Client: The target is the HTH-type transcriptional repressor GlcR.

Target sequence: MFAIERIKIIKNYLIENKQLEVNILSKMLNVSEVTIRRDLEKLEKEGFITRTHGGAVLNSEDNIYIENNLTDNAYEESTDYNDIADIAIEMINDDDVIMLSNGIINLSIAKKLITKKNLTIVTNDILIAAELANHQTIKVILLGGVIDSSTKSVFGTLTIDNLNLFFVNKLFIEVNGISSNLDVTVSSINIASLIQASIKNSNERIVLCSSEAFKKNSFYKVGKLTEITEKIITSPNIDDNFKTEIFNNNIQLFTSVNAFEDHL

Starting binder: DEELRRLAREALEVLDRYFEAEPDSPEARRLRREIERLIRRIVELARRNPKLKFFARMLERGLEKGSMKALKFYTENVAHYA

In silico complex, binder last:
């Protein structure tokens, strides 16, 4: 089998499965693990994947294909994001000054803000700004800087300088990982830097994540959950160890009533 | 707020007995009615406290949906933060 043909098979596998194990793929394709690792090095150089211990995952920037599907009407039917956003909306009052950092959960919140009045929204997310641009009583401040195409969001020194001009009542922070030691992690250094600057310019910070964030760590640390927030909104399928640790640190844990099994 | 905390702990004890009882038994139905009564009292008191107002709203939604697991979850939060 030619290398070009093999790499095409590996790419298709990753698109469908989001991750792979070297040993499994070696057996499936009947090639050595060394050969698979060489193919993964090429794909990593191209920016298609991130290497893991024993395998690879499809890059989070390539999750745009998944996000595009999630922003369609099917989004409303199938994800924890809508339930998390419903909880967050209950924390937002008319006249609030809010920062929504970039991300799909914060975009879901933005879509629900139509019921609120006289808000001021600061964001670095172009999609959030676009969602709110036509709202009659919402003032949108879109931070300036360099556009990152994978997140459709703005980052950089200019963005941080803009952010430091404002002070917000509530900051909603979307994160990708929370370790057993309550280290908060995100998928890029740009997101980490933005969040760290945002924390300093807010009265109250609310952390948003799906329950998947507790199952993995992302590469870039933001800080300790206990130092960042007193409130976290997530899915109810969180391990008891995390629930206990969050509770013992006086962090309020919020989840949607719609996720409880009694309704089945 | 000693009354609210005591009431929340009483509701949690009844909730624990509900989850131990035979599903759809006469005892489970009786315990459900008692839980709902206690939770309505908890909501009345908790909505007056700005720190607990959100939990009170979630308890109301739990009553509307008939979700005993949701009632337990948010009553635990009221008991802790009251």
């Amino acid at each position: 089998m030619f290398a070009i043909e093999r790499i095409k098979i590996i790419k298709n596998y990753l698109i469908e499965n989001k991750q792979l194990e070297v040993n499994i793929l070696s057996k499936m394709l009947n090639v050595s693990e060394v050969t698979i690792r060489r193919d993964l090095e090429k794909l990593e150089k191209e920016g298609f994947i991130t290497r893991t211990h024993g395998g690879a995952v499809l890059n989070s920037e390539d999750n745009i294909y998944i996000e595009n599907n999630l922003t369609d009407n099917a989004y409303e039917e199938s994800t924890d994001y809508n339930d998390i956003a419903d909880i967050a909306i209950e924390m937002i009052n008319d006249d609030d000054v809010i920062m929504l950092s970039n991300g799909i959960i914060n975009l879901s919140i933005a879509k629900k803000l139509i019921t609120k009045k006289n808000l001021t929204i600061v964001t670095n997310d172009i999609l959030i700004a676009a969602e709110l641009a036509n709202h009659q009583t919402i003032k949108v401040i879109l931070l300036g800087g360099v556009i990152d195409s994978s997140t459709k969001s703005v980052f950089g020194t200019l963005t941080i300088d803009n952010l430091n001009l404002f002070f917000v009542n509530k900051l909603f922070i979307e994160v990708n990982g929370i370790s057993s030691n309550l280290d908060v992690t995100v998928s890029s250094i740009n997101i980490a830097s933005l969040i760290q600057a945002s924390i300093k310019n807010s009265n109250e910070r609310i952390v948003l994540c799906s329950s998947e964030a507790f199952k993995k760590n992302s590469f870039y640390k933001v800080g300790k959950l206990t130092e960042i927030t007193e409130k976290i909104i997530t899915s109810p399928n969180i391990d008891d160890n995390f629930k206990t640790e969050i509770f013992n640190n006086n962090i309020q844990l919020f989840t949607s009533v719609n996720a409880f099994e009694d309704h089945l | 707020d000693e009354e609210l905390r005591r009431l929340a702990r009483e509701a949690l004890e009844v909730l624990d007995r509900y989850f131990e009882a035979e599903p759809d038994s006469p005892e489970a139905r009786r315990l459900r009615r008692e839980i709902e009564r206690l939770i309505r009292r908890i909501v009345e008191l908790a909505r007056r406290n700005p720190k607990l107002k959100f939990f009170a709203r979630m308890l109301e939604r739990g009553l509307e949906k008939g979700s005993m697991k949701a009632l337990k979850f948010y009553t635990e939060n009221v008991a802790h933060y009251a």

Consultant: Every verdict on binding, like every structure here, comes from prediction rather than measurement.

Client: The first round makes the binder replacements Y74→F/Y81→R. What happens?

Consultant: Y74 hydrogen-bonds to the backbone of target T255 and touches V257; Y81 bonds to the backbone of target I251 and touches Q252. Predicted affinity falls sharply, and the variant cannot be placed reliably. Losing the tyrosine hydroxyls may remove anchors, but neither replacement can be blamed separately.

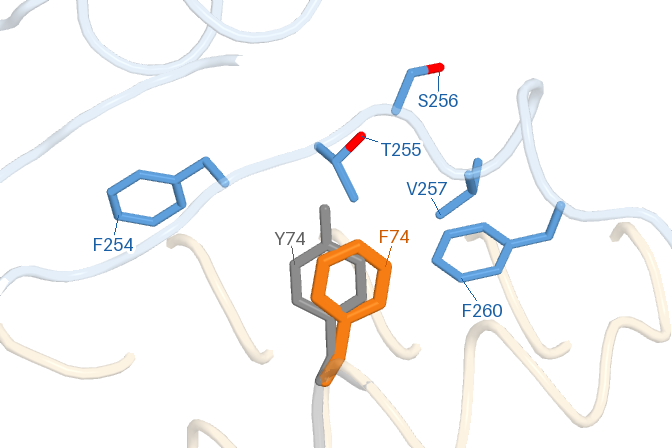
Y74→F overlaid on the earlier pose, with the old side chain gray, the new one orange, and target F254, T255, S256, V257 and F260 blue. Only one of the repeated predictions is pictured each time, with dashes for its possible hydrogen bonds; the text counts only contacts that most of the models share.

Client: What about F54→M?

Consultant: F54, on binder helix 3, rests against target I87 and F254. Predicted binding is much stronger, so this becomes the baseline. M54 meets target E90, M91 and F254, while binder M58 gains I87 and F254. Binder R61 bonds to the backbone of target D86, although binder K69 loses its backbone bond to D262. Flexible methionine probably lets the helix settle more snugly than a rigid ring does.

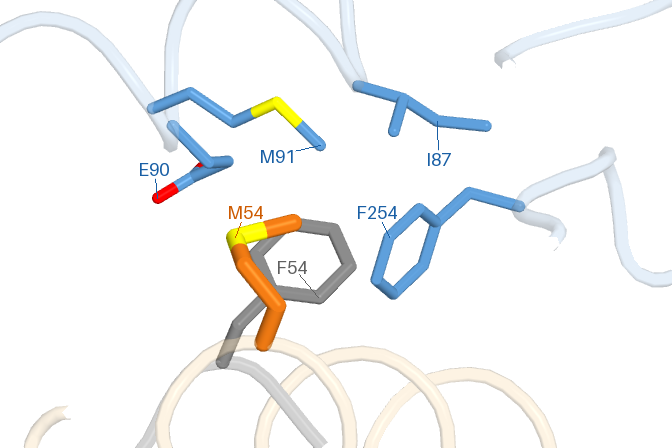
F54→M beside target I87, E90, M91 and F254.

Client: With M54 in place, what does K51→R do?

Consultant: K51 has no lasting contact with the target. Predicted affinity is about unchanged, and the baseline stays. Arginine finds no consistent partner either, which may explain the indifference.

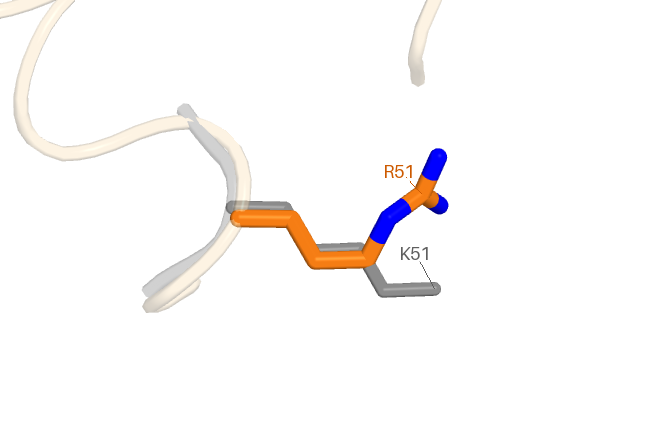
K51→R, with no target residue near enough to draw.

Client: And F73→R/Y74→H, on binder helix 4?

Consultant: F73 lies against target L253 and F260; Y74 touches F260 and bonds to the T255 backbone. The predicted effect is strongly negative. R73 contacts target L253 and T255, and H74 contacts F254 without the backbone bond. Binder K69 and A70 also leave F260. A charge on this greasy patch and a shorter hydrogen-bonding side chain could both contribute.

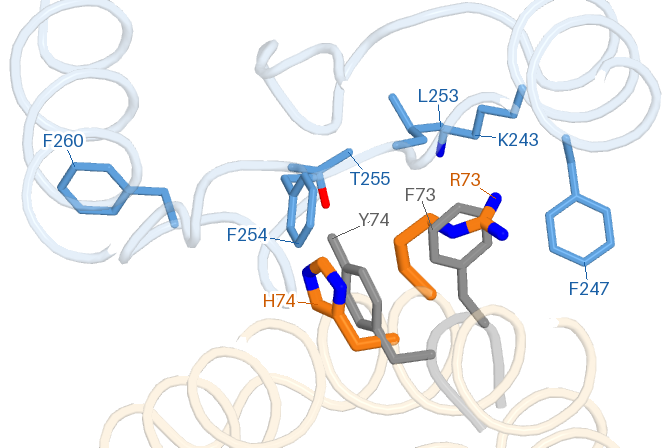
F73→R/Y74→H near target L253, F254, T255 and F260.

Client: How does M54→P/N77→L fare?

Consultant: M54 sits against target E90, M91 and F254, and N77 against F247. Predicted binding is far weaker, with no dependable bound arrangement. Proline may distort helix 3, while leucine removes a polar group from helix 4; this round cannot separate the two.

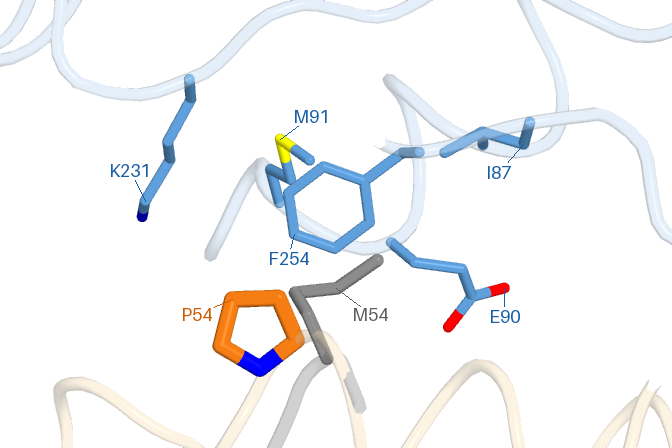
M54→P with target I87, E90, M91 and F254.

Client: What comes of K65→M?

Consultant: K65 leans on target V257. The replacement is predicted to be harmful. Methionine still touches V257, so the contacts don't explain the result. Lysine's positive charge may suit this generally acidic part of the target.

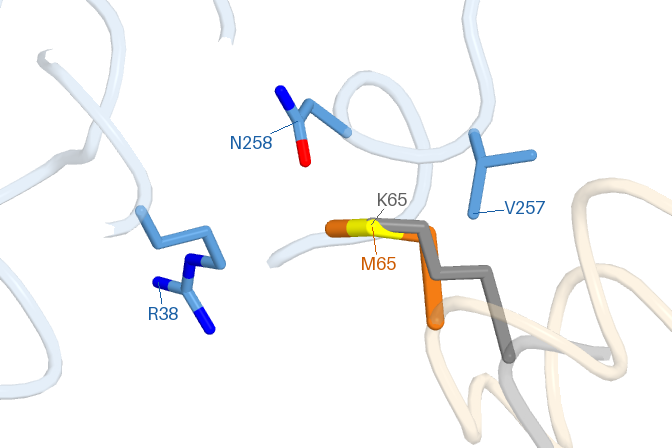
K65→M near target R38, V257 and N258.

Client: What about F55→D?

Consultant: F55 covers target Q252 and F254. Predicted affinity falls. D55 still touches F254 and hydrogen-bonds to Q252, as does the backbone of binder K51. Those bonds apparently fail to repay the loss of aromatic surface and the cost of drawing a carboxylate out of water.

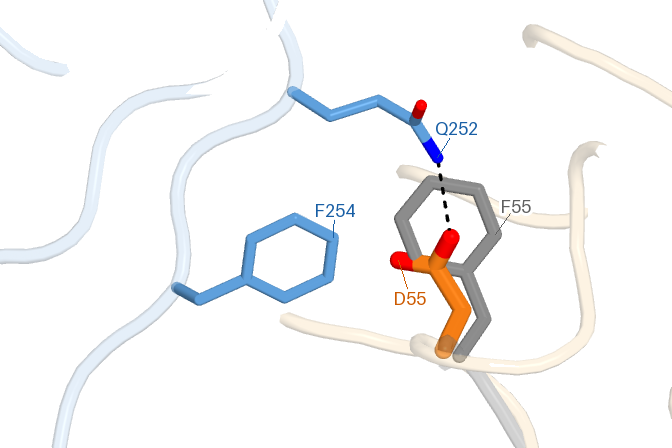
F55→D beside target Q252 and F254.

Client: This round pairs R57→A/G62→L. What is the result?

Consultant: R57 forms a salt bridge with target E90, and G62 just grazes V257. Together the replacements are predicted to be very harmful. A57 loses regular contact with the target, while L62 presses against V257. The missing charge pair, added bulk in a tight space, or both could be responsible.

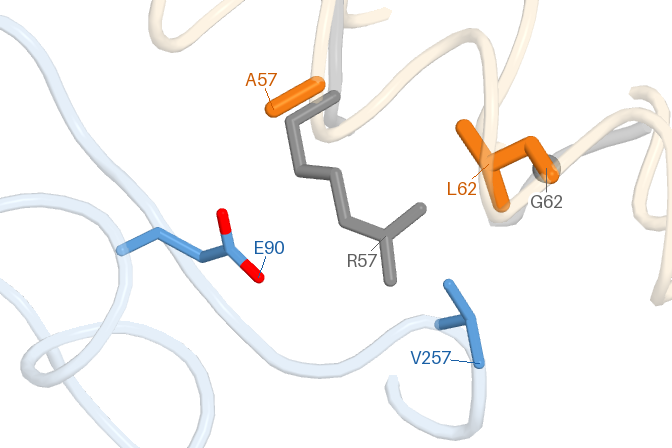
R57→A/G62→L with target E90 and V257.

Client: And F73→N?

Consultant: The F73 ring contacts target L253 and F260. Predicted affinity falls steeply. N73 bonds to the target's T255 backbone and touches V257, but the binder shifts. Despite new contacts elsewhere, binder R61, K65 and K69 lose their links to target D86, V257 and F260, respectively. A small polar amide probably cannot hold the helix on this hydrophobic patch.

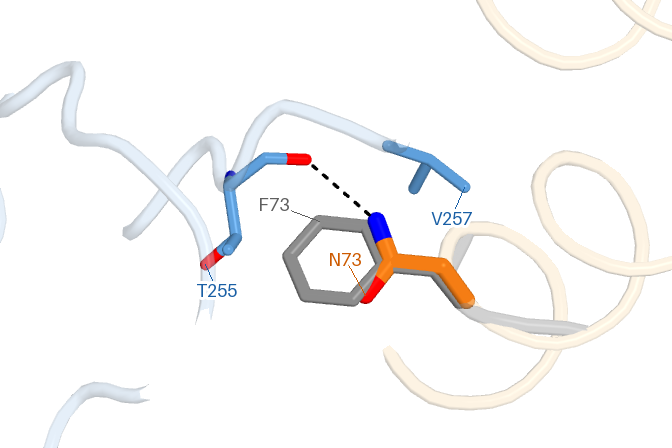
F73→N near target T255 and V257, with the old binder overlaid on the new pose.

Client: What does M54→Y do?

Consultant: M54 nestles among target E90, M91 and F254. The predicted effect is strongly negative, and no trustworthy pose emerges. Since phenylalanine also fares much worse than methionine, this spot seems poorly shaped for an aromatic ring.

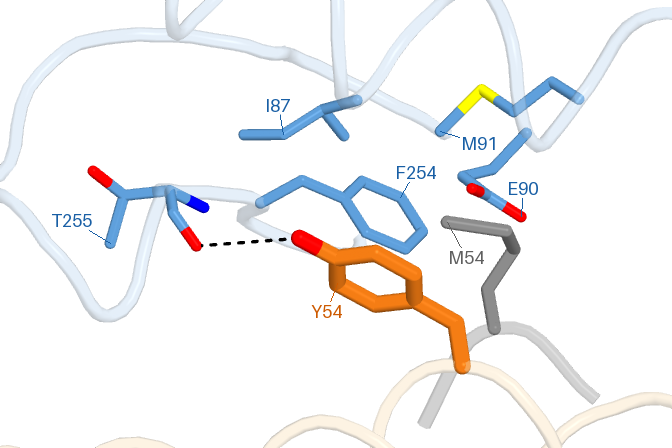
M54→Y among target I87, E90, M91, F254 and T255.

Client: How about K69→A?

Consultant: K69 touches target F260 and H263. The replacement is predicted to be harmless, though not helpful, so the baseline stands. Alanine keeps the F260 contact, suggesting that lysine's reach toward H263 adds little.

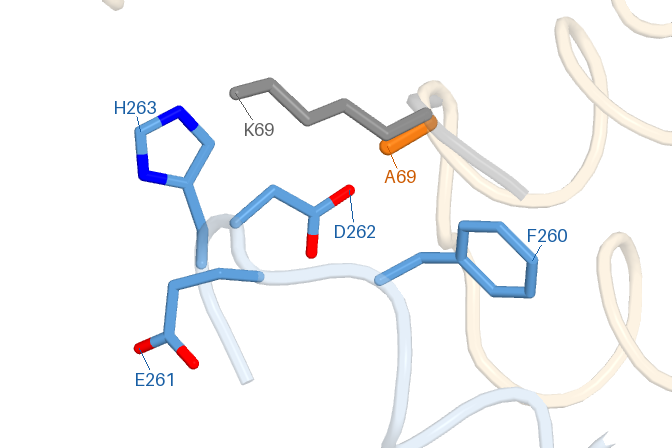
K69→A beside target F260, E261, D262 and H263.

Client: What happens with F73→M?

Consultant: Again, F73 starts against target L253 and F260. Predicted affinity holds roughly level, and F73 stays. Methionine only brushes target L253 and T255, and binder K69 and A70 lose F260, so the contacts don't explain the tolerance. Comparison with asparagine suggests that a sizeable nonpolar side chain matters more than aromaticity.

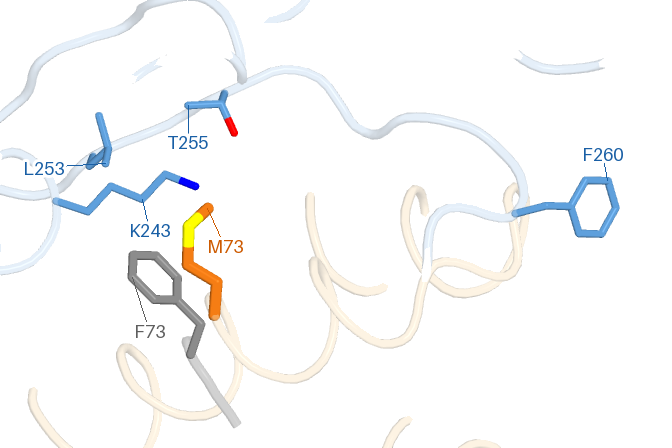
F73→M with target K243, L253, T255 and F260.

Client: And reversing a charge with K69→E?

Consultant: The lysine lies along target F260 and H263. The predicted effect is neutral, leaving the baseline as it is. E69 retains F260, and binder R61 picks up target V257. With lysine, alanine and glutamate faring alike, charge seems unimportant here.

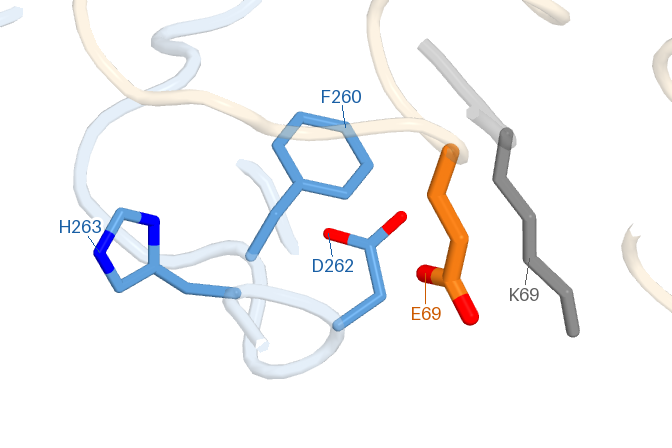
K69→E near target F260, D262 and H263.

Client: What about K51→R/N77→Q?

Consultant: K51 lacks a stable partner, while N77 touches target F247. Predicted affinity rises, and both replacements join M54 in the baseline. Q77 keeps F247 and hydrogen-bonds to the target's L253 backbone, while the backbone of R51 bonds to target Q252. Contact with target V257 passes from binder K65 to R61. Glutamine's extra reach is a plausible cause, since K51→R alone is neutral, but N77→Q never appears alone and the two may cooperate.

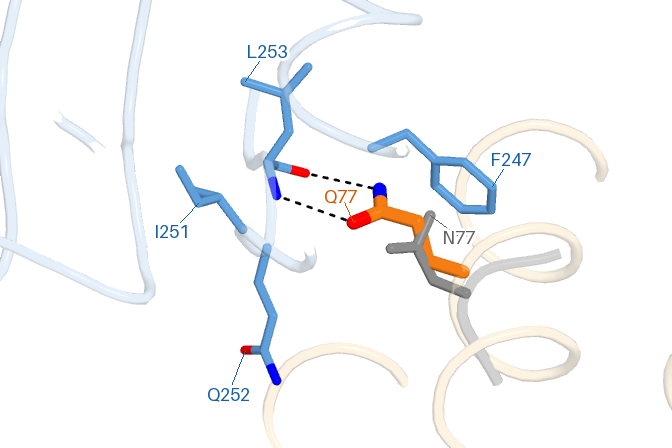
N77→Q beside target F247, I251, Q252 and L253.

Client: On that baseline, what does R61→K do?

Consultant: R61 forms a salt bridge with target E90, touches V257 and bonds to the D86 backbone. Predicted binding is about as strong, and R61 is retained. Lysine preserves everything except the D86 bond, which therefore looks dispensable.

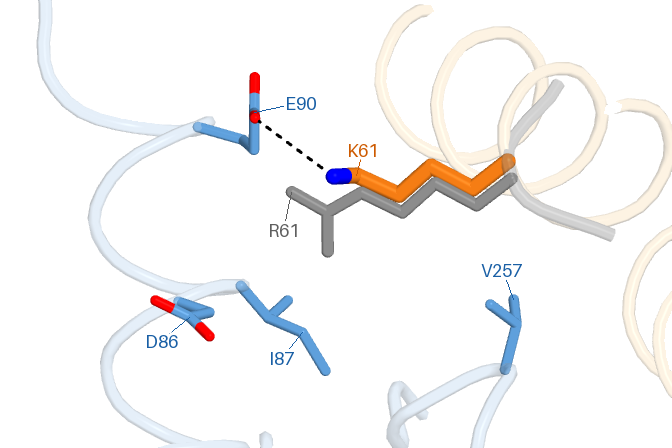
R61→K with target D86, I87, E90 and V257.

Client: How does F55→Y/H80→R turn out?

Consultant: F55 rests on target Q252 and F254, and H80 hydrogen-bonds to N250. Predicted binding is weaker. Y55 keeps the same partners, R80 touches target F247 and bonds to N248, and binder Y81 loses its bond to the Q252 backbone. The added hydroxyl or the long, charged arginine may fit poorly, but neither is isolated.

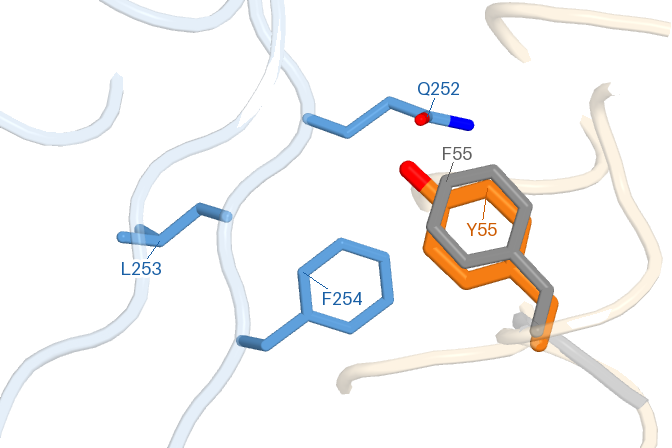
F55→Y beside target Q252, L253 and F254.

Client: And H80→L?

Consultant: H80 has that hydrogen bond to target N250. Predicted affinity hardly moves, so the baseline is kept. Leucine lies against target F247 instead, perhaps trading a polar bond for hydrophobic contact. Binder Y81 loses its Q252 backbone bond here too, so that loss alone is unlikely to explain the previous round.

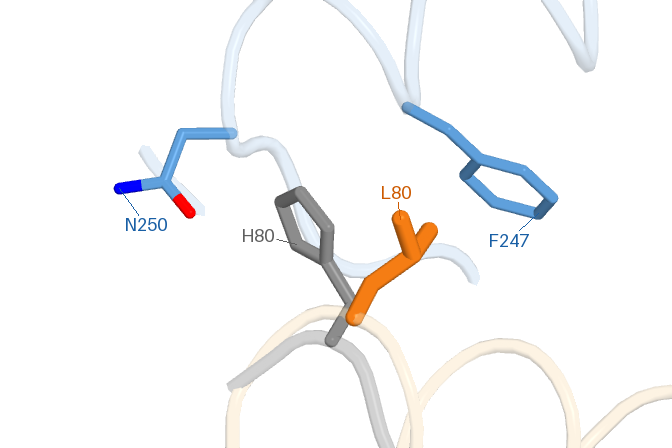
H80→L near target F247 and N250.

Client: Which design is best overall?

Consultant: The one carrying K51→R/F54→M/N77→Q. Its predicted binding is much stronger than the starting binder's, and its interface is modelled with confidence.

Its sequence is: DEELRRLAREALEVLDRYFEAEPDSPEARRLRREIERLIRRIVELARRNPRLKMFARMLERGLEKGSMKALKFYTEQVAHYA

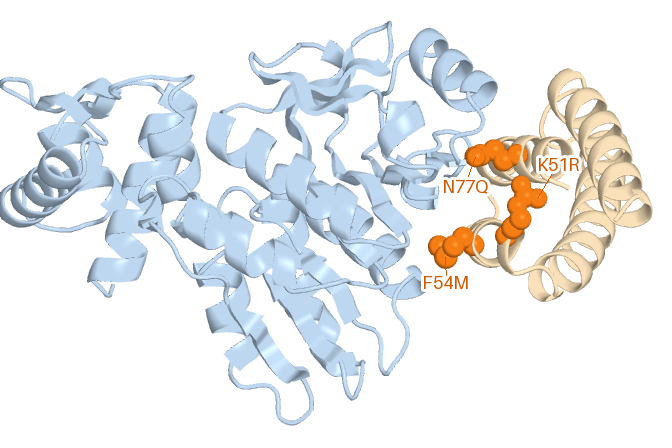
The whole final complex, with the target pale blue, the binder pale orange, and side chains that differ from the start as orange spheres.

Client: What does this target want from a binder?

Consultant: The predictions favor nonpolar side chains of suitable shape, supported by hydrogen bonds to the target's backbone. On binder helix 3, that means flexible methionine at 54, with F55 and M58 also gathered around target F254. Positive residues at binder 57 and 61 pair with target E90, and either arginine or lysine serves at 61. At 65, lysine is preferred to methionine.

On binder helix 4, they favor phenylalanine or methionine at 73, beside target L253. Binder Y74, Q77 and Y81 bond to the target backbone between I251 and T255, although the evidence for each comes from paired replacements, and Q77's gain comes alongside R51. Binder position 69 is permissive, and 80 accepts histidine or leucine.

The predictions argue against aromatic rings at binder 54, aspartate at 55 and asparagine at 73. They also disfavor the combinations that replace the interface tyrosines, put proline at 54, remove R57 while enlarging G62, or join Y55 with R80. A new hydrogen bond looks most useful when the surrounding hydrophobic contact survives.